The surface covered by the binder lay on a class V chitinase from cork oak (Quercus suber), where several loops met a set of strands and one face of a helix. The binder was an 87-residue minibinder.

Target sequence: MENNLDWITVMAFDIGAPTWKPNLTEAPAALYNPFSEVSGDSEISSWIRAGFPARKIVFGLPYYGYAWKLKDANNHGFLAPANGADITADGALGYTHIRNRIIGQGGAITAFNYTFASDYCYNGTTWVGYDDVKSILAKILYAKGKGLLGYFTWRVGLDDNWTLSKTV

Starting binder sequence: RRITFRHPPPRSEDEARRVVEENLDEMKREALRAFAGLPLPAPSLEGWELSDVMQLPDGDWVIIFVDPETGDEAADRFRFIPEGARQ

All structures and binding changes described here were predicted by a computational model, not observed experimentally. Each trial introduced mutations into the best design so far, termed the reference, and was compared with it. The first reference was the starting design, which could not be placed reliably on the target.

Trial 1 introduced p.Pro43Trp in a binder loop, where the proline had no assignable contacts. The predicted effect on binding was detrimental. The variant also lacked a dependable pose, leaving no structural explanation.

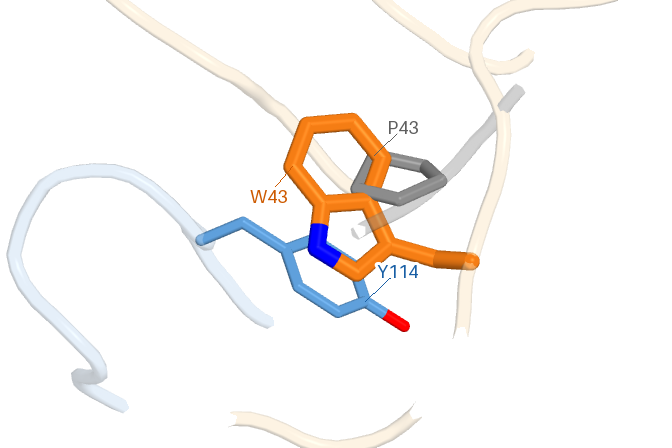
The p.Pro43Trp site with target Tyr114, showing the old side chain in gray, the new one in orange and the target in blue. Only one of the repeated predictions is pictured each time, with dashes for its possible hydrogen bonds; a bond that most other predictions lack is treated as absent in the text.

Trial 2 made p.Glu73His in the binder's fourth strand, whose partners were likewise undefined. The computed verdict for binding was impairment. The mutation removed a negative charge, but the placement remained too uncertain to link this to any contact.

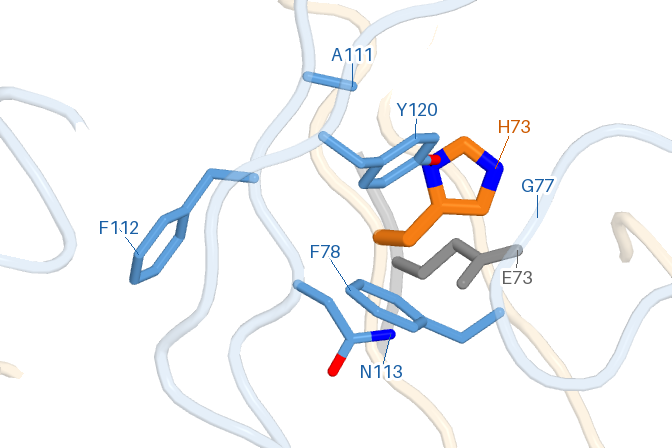
The p.Glu73His site with target Phe78, Phe112, Asn113 and Tyr120.

Trial 3 placed a charge in a binder loop through p.Leu40Lys, again without known contacts for the original residue. The mutation was expected to lower affinity. No reliable pose emerged, so the loss of a hydrophobic side chain was only a possible cause.

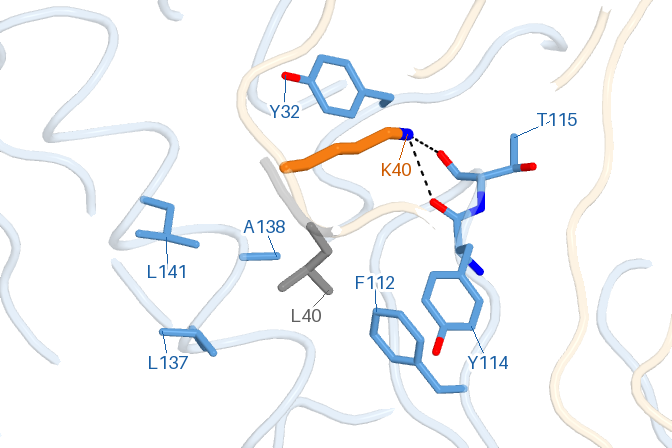
The p.Leu40Lys site with target Phe112, Leu137, Ala138 and Leu141.

Trial 4 combined p.Arg1Phe and p.Pro41Phe at two loop positions with no established partners. Predicted binding held at about the same level, and the reference was kept. Binder Phe41 lay against target Leu137 and Leu141, while binder Phe1 found no lasting contact. The hydrophobic pairing apparently brought no net benefit in this combination.

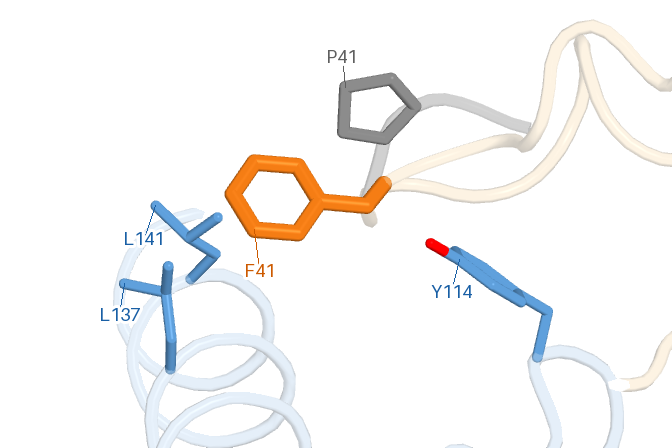
The p.Pro41Phe site with target Tyr114, Leu137 and Leu141.

Trial 5 returned to the binder's unplaced strand glutamate with p.Glu73Tyr. Following this mutation, the modelled complex was less stable. Its geometry was uncertain, although the similar result with histidine suggested that rings were poor substitutes for the flexible, acidic side chain.

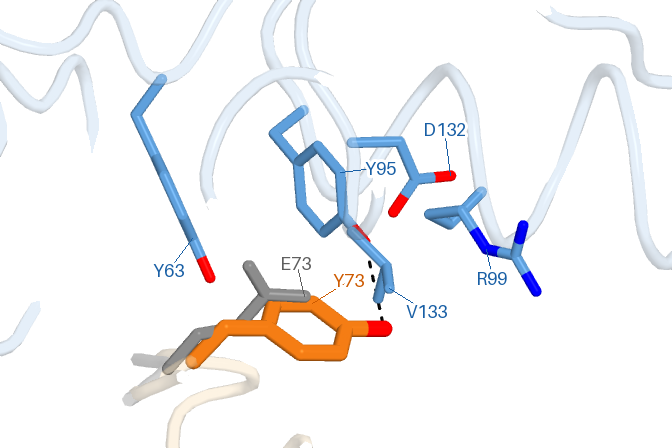
The p.Glu73Tyr site, with the old binder laid onto the new pose, and target Tyr63, Tyr95 and Arg99.

Trial 6 combined p.Leu38Ala in a loop with p.Glu73Ile and p.Ala74Pro in the fourth strand, all at positions without defined contacts. Introducing them decreased predicted affinity. The binder still had no settled position. Proline lacks a backbone NH and may have disturbed the strand, but the three effects could not be separated.

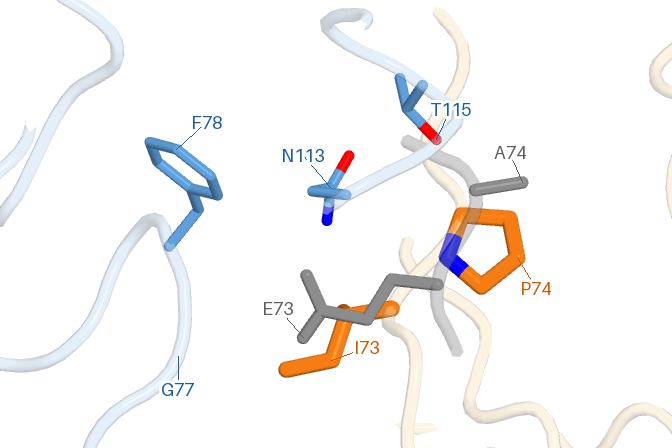
The p.Glu73Ile and p.Ala74Pro sites, with the old binder laid onto the new pose, and target Phe78, Asn113 and Thr115.

Trial 7 paired p.Arg1Pro at the binder's N-terminus with p.Leu56Ala in its second strand; neither original residue had an assignable partner. The effect on modelled binding was unfavorable. Without a trustworthy pose, the cause remained unknown.

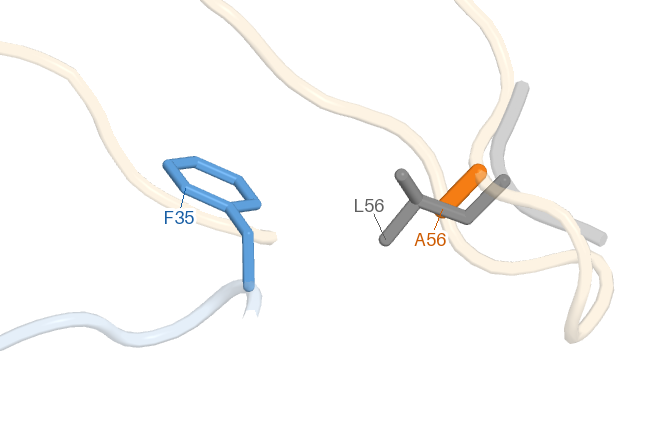
The p.Leu56Ala site with target Phe35.

Trial 8, still on the starting design, applied p.Leu38His to a loop leucine with undetermined contacts. The predicted verdict was a large improvement, and the variant became the reference. The binder now adopted a defined pose, with its His38 against target Tyr32. A flat ring bearing polar atoms plausibly suited this aromatic neighbor better than leucine had.

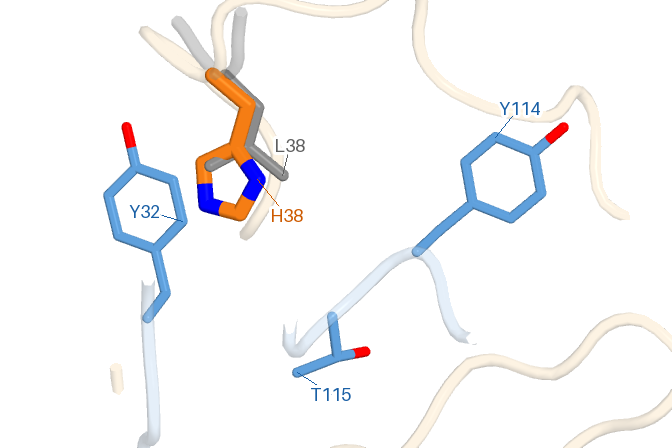
The p.Leu38His site with target Tyr32, Tyr114 and Thr115.

Trial 9 made p.Gly71Tyr in the fourth strand, where the glycine backbone had hydrogen-bonded to target Tyr120. The mutation was expected to lower affinity greatly. The binder could no longer be placed with confidence, perhaps because a side chain as large as tyrosine did not fit beside that bond.

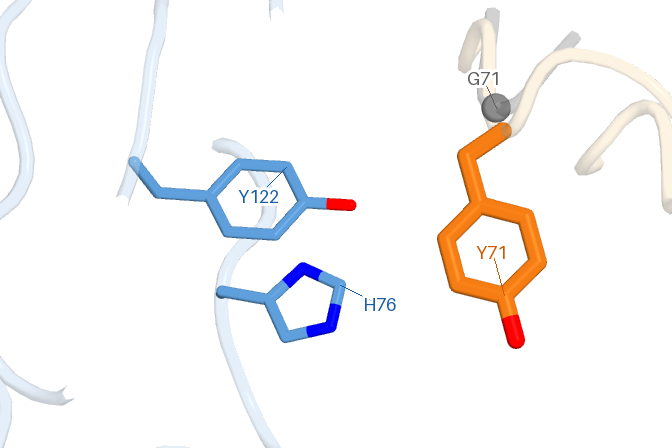
The p.Gly71Tyr site, with the variant laid onto the earlier pose, and target His76 and Tyr122.

Trial 10 combined p.His38Tyr, p.Gly71His and p.Ala75Leu. The histidine had rested on target Tyr32 and the glycine backbone had bonded to target Tyr120. The loop alanine had touched target Phe35 and made a backbone hydrogen bond to target Thr115. Predicted binding improved, and all three mutations were carried forward.

Those contacts persisted, and binder Tyr38 also packed against target Tyr114 and hydrogen-bonded to its backbone. Binder His71 reached target Ile109, and binder Leu75 reached target Leu79 and Phe116. Elsewhere, binder Leu56 met target Phe35, while packing on target Leu31 and Pro34 was lost. Broader nonpolar contact probably helped, although this trial isolated no single mutation.

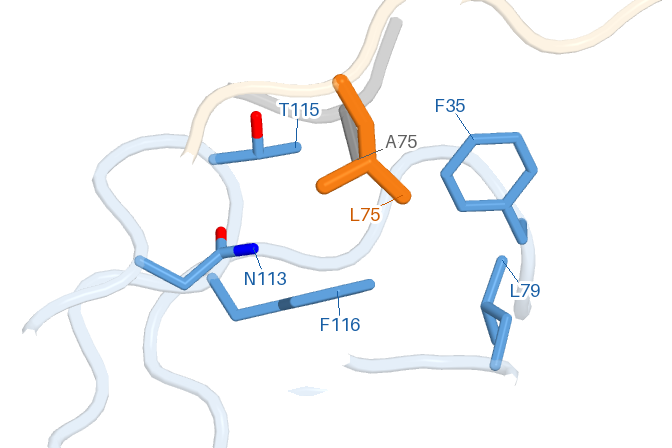
The p.Ala75Leu site with target Phe35, Leu79, Thr115 and Phe116.

Trial 11 introduced p.Leu40Gln, p.Pro43Ala and p.Glu73Asn. The leucine had sat against target Phe112, Lys134, Leu137 and Ala138, and the proline against target Tyr114. The glutamate had hydrogen-bonded to target Asn113 and the Phe78 backbone, while its main chain paired with target Phe112 and Tyr114. Following these mutations, the modelled complex was far less stable. Binder Gln40 only grazed target Ala138, and binder Ala43 made no consistent contact. Binder Asn73 kept the main-chain pairing and bonded to target Asn113 and Tyr120, but no longer to Phe78. Lost hydrophobic packing was a likely contributor.

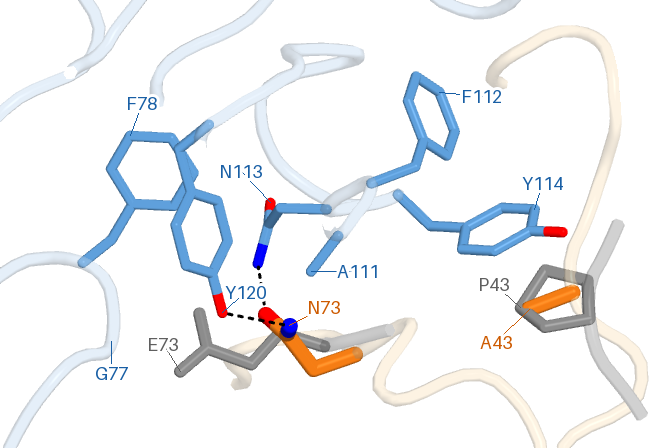
The p.Glu73Asn and p.Pro43Ala sites with target Phe78, Asn113, Tyr114 and Tyr120.

Trial 12 paired p.Leu56Ile with p.Leu75Glu. Both leucines had contacted target Phe35, and the latter also target Leu79, Thr115 and Phe116. Introducing the pair decreased computed affinity. Binder Ile56 scarcely reached target Phe35, while binder Glu75 gained a hydrogen bond to target Asn113 but lost target Leu79. The fourth strand also lost bonds from binder His71 and Glu73, although the latter gained another. A carboxylate probably suited this hydrophobic patch poorly, and the branching of isoleucine may have added to the cost.

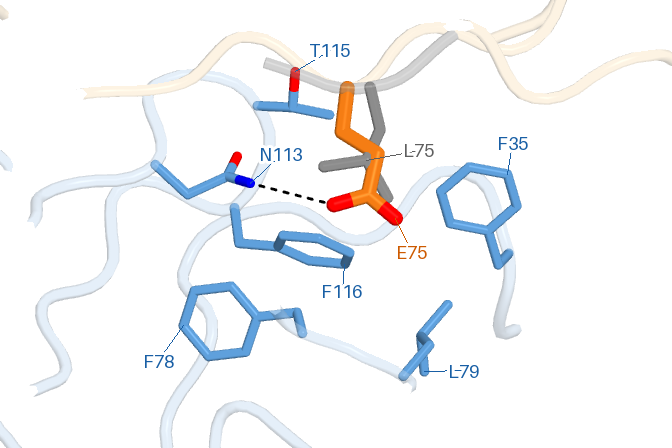
The p.Leu75Glu site with target Phe35, Leu79, Asn113 and Phe116.

Trial 13 made p.Ala74Val and p.Asp76Pro where the fourth strand ran into a loop. The alanine had only brushed target Thr115, and the aspartate had no persistent partner. The predicted effect was favorable, and both mutations entered the reference. Binder Val74 packed against target Tyr114, and binder Pro76 lightly touched target Thr115. Valine's added packing and preference for strands, or stiffening of the loop by proline, could have accounted for the gain.

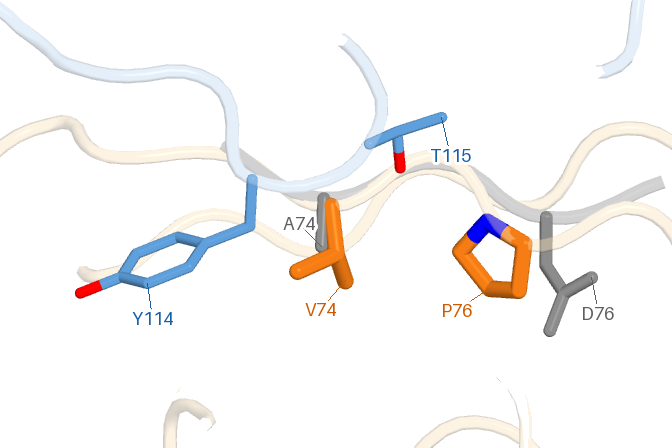
The p.Ala74Val and p.Asp76Pro sites with target Tyr114 and Thr115.

Trial 14 combined p.Leu40Thr and p.Pro76Leu, replacing the leucine that lay on target Phe112 and the helix and the proline that skimmed target Thr115. The computed verdict was severe impairment. Binder Thr40 hydrogen-bonded to target Tyr32 and touched Ala138 and Tyr142, but gave up target Phe112, Lys134 and Leu137. Binder Leu76 found no steady partner, and binder Tyr38 disengaged from target Tyr114. Threonine may have been too short and polar to replace leucine, though removing the proline could also have mattered.

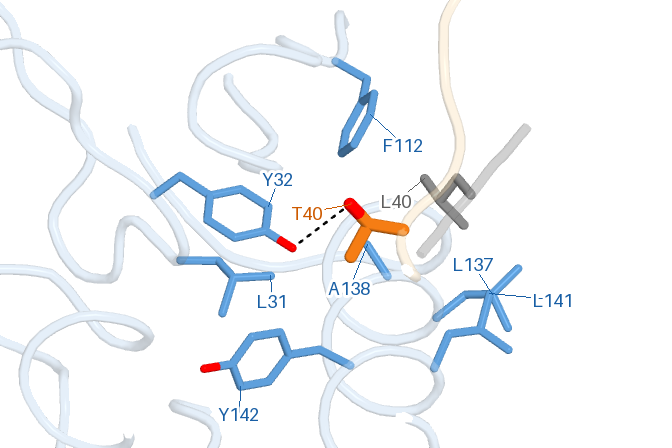
The p.Leu40Thr site with target Tyr32, Phe112, Ala138 and Tyr142.

Trial 15 introduced p.Tyr38His and p.Ala42Pro. The tyrosine had engaged target Tyr32 and Tyr114, whereas the loop alanine had no regular contact. The pair was expected to lower affinity. Binder His38 kept target Tyr32 and the hydrogen bond to the Tyr114 backbone, but no longer packed against Tyr114, a plausible source of the decline. Binder Pro42 gained no stable contact.

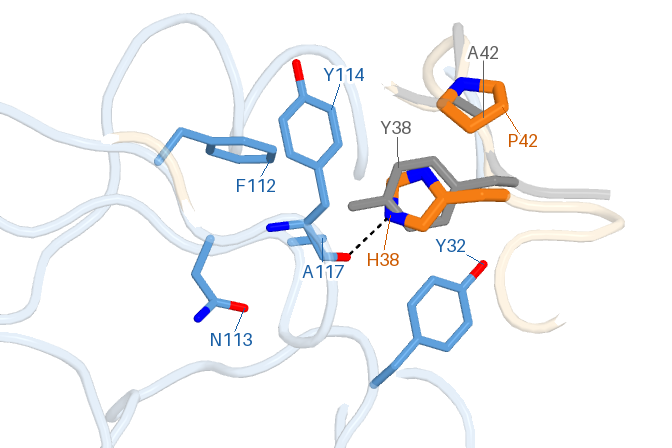
The p.Tyr38His and p.Ala42Pro sites with target Tyr32 and Tyr114.

Trial 16 paired p.Arg1Asn with p.Leu40Phe. The arginine had marginally touched target Pro34, and the leucine had covered target Phe112, Lys134, Leu137 and Ala138. Predicted binding roughly held, and the reference was retained. Binder Asn1 had no lasting contact, while binder Phe40 lay on target Tyr114, Ala117 and Ala138. Binder Tyr38 left target Tyr114 and bonded to the Thr115 backbone instead. One set of hydrophobic contacts seemed to compensate for another.

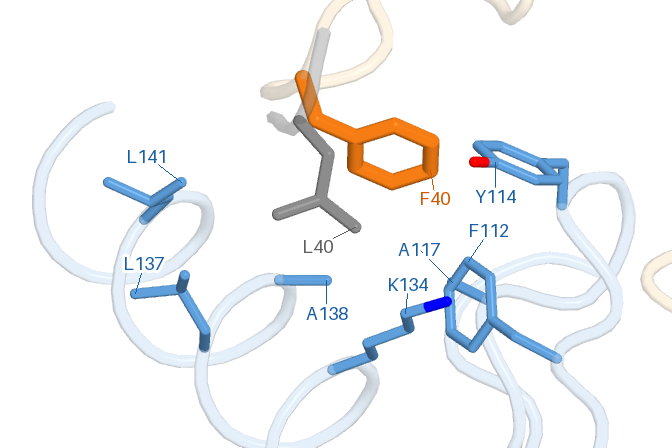
The p.Leu40Phe site with target Phe112, Tyr114, Ala117 and Ala138.

Trial 17 made p.Tyr38His alone, replacing the ring that spanned target Tyr32 and Tyr114. Following this mutation, the modelled complex was far less stable. Histidine again preserved the backbone bond without packing on target Tyr114, and binder Leu40 lost target Lys134. The larger ring therefore appeared important for bridging both target tyrosines. The contacts did not explain why the penalty had been milder alongside p.Ala42Pro.

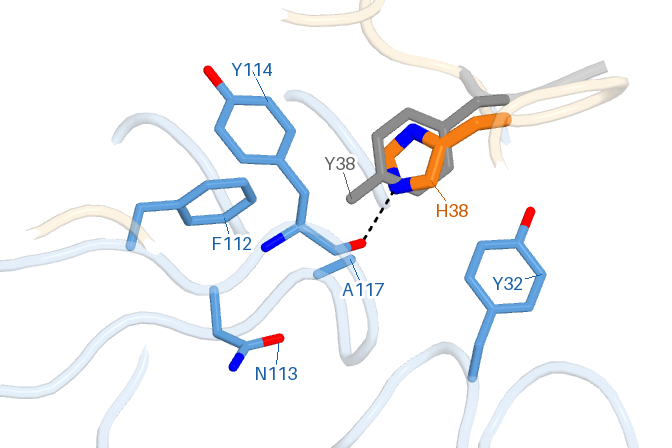
The p.Tyr38His site with target Tyr32, Phe112 and Tyr114.

The best design overall came from trial 13 and differed from the start by p.Leu38Tyr, p.Gly71His, p.Ala74Val, p.Ala75Leu and p.Asp76Pro. It was predicted to bind far better than the starting design, with a confidently modelled interface.

Final binder sequence: RRITFRHPPPRSEDEARRVVEENLDEMKREALRAFAGYPLPAPSLEGWELSDVMQLPDGDWVIIFVDPETHDEVLPRFRFIPEGARQ

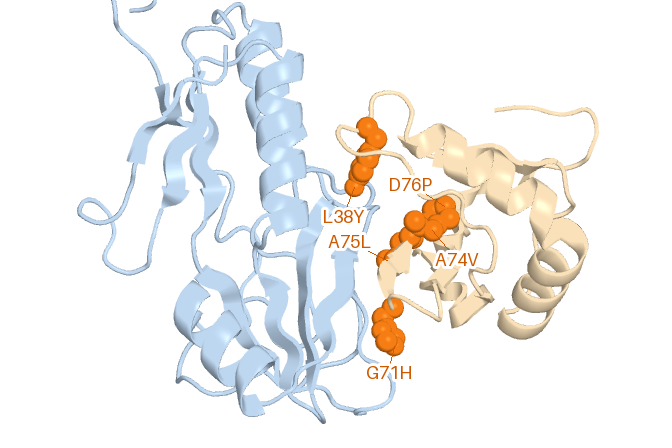
The whole final complex, with the target pale blue, the binder pale orange and side chains that differ from the start as orange spheres.

The predictions favored a binder strand paired with the target backbone at Phe112 and Tyr114, flanked by hydrophobic contacts. Along that strand, binder His71 met target Ile109 and Tyr120, binder Asp72 formed a salt bridge with target Lys134, and binder Glu73 bonded to target Asn113 and the Phe78 backbone. Binder Val74 and Pro76 were favored as a pair. On one flank, the preferred binder residues were tyrosine at 38, spanning target Tyr32 and Tyr114, and a large hydrophobic side chain at 40, leucine or possibly phenylalanine, near the target helix. Binder Phe35, Pro43 and Trp48 further surrounded target Tyr114. On the other flank, binder Leu56, Val62 and Leu75 covered target Phe35.

The predictions disfavored shrinking binder Tyr38 to histidine, placing tyrosine at 71 or replacing Glu73. They also disfavored polar or charged side chains at binder positions 40 and 75, although much of that evidence came from combined mutations or uncertain poses.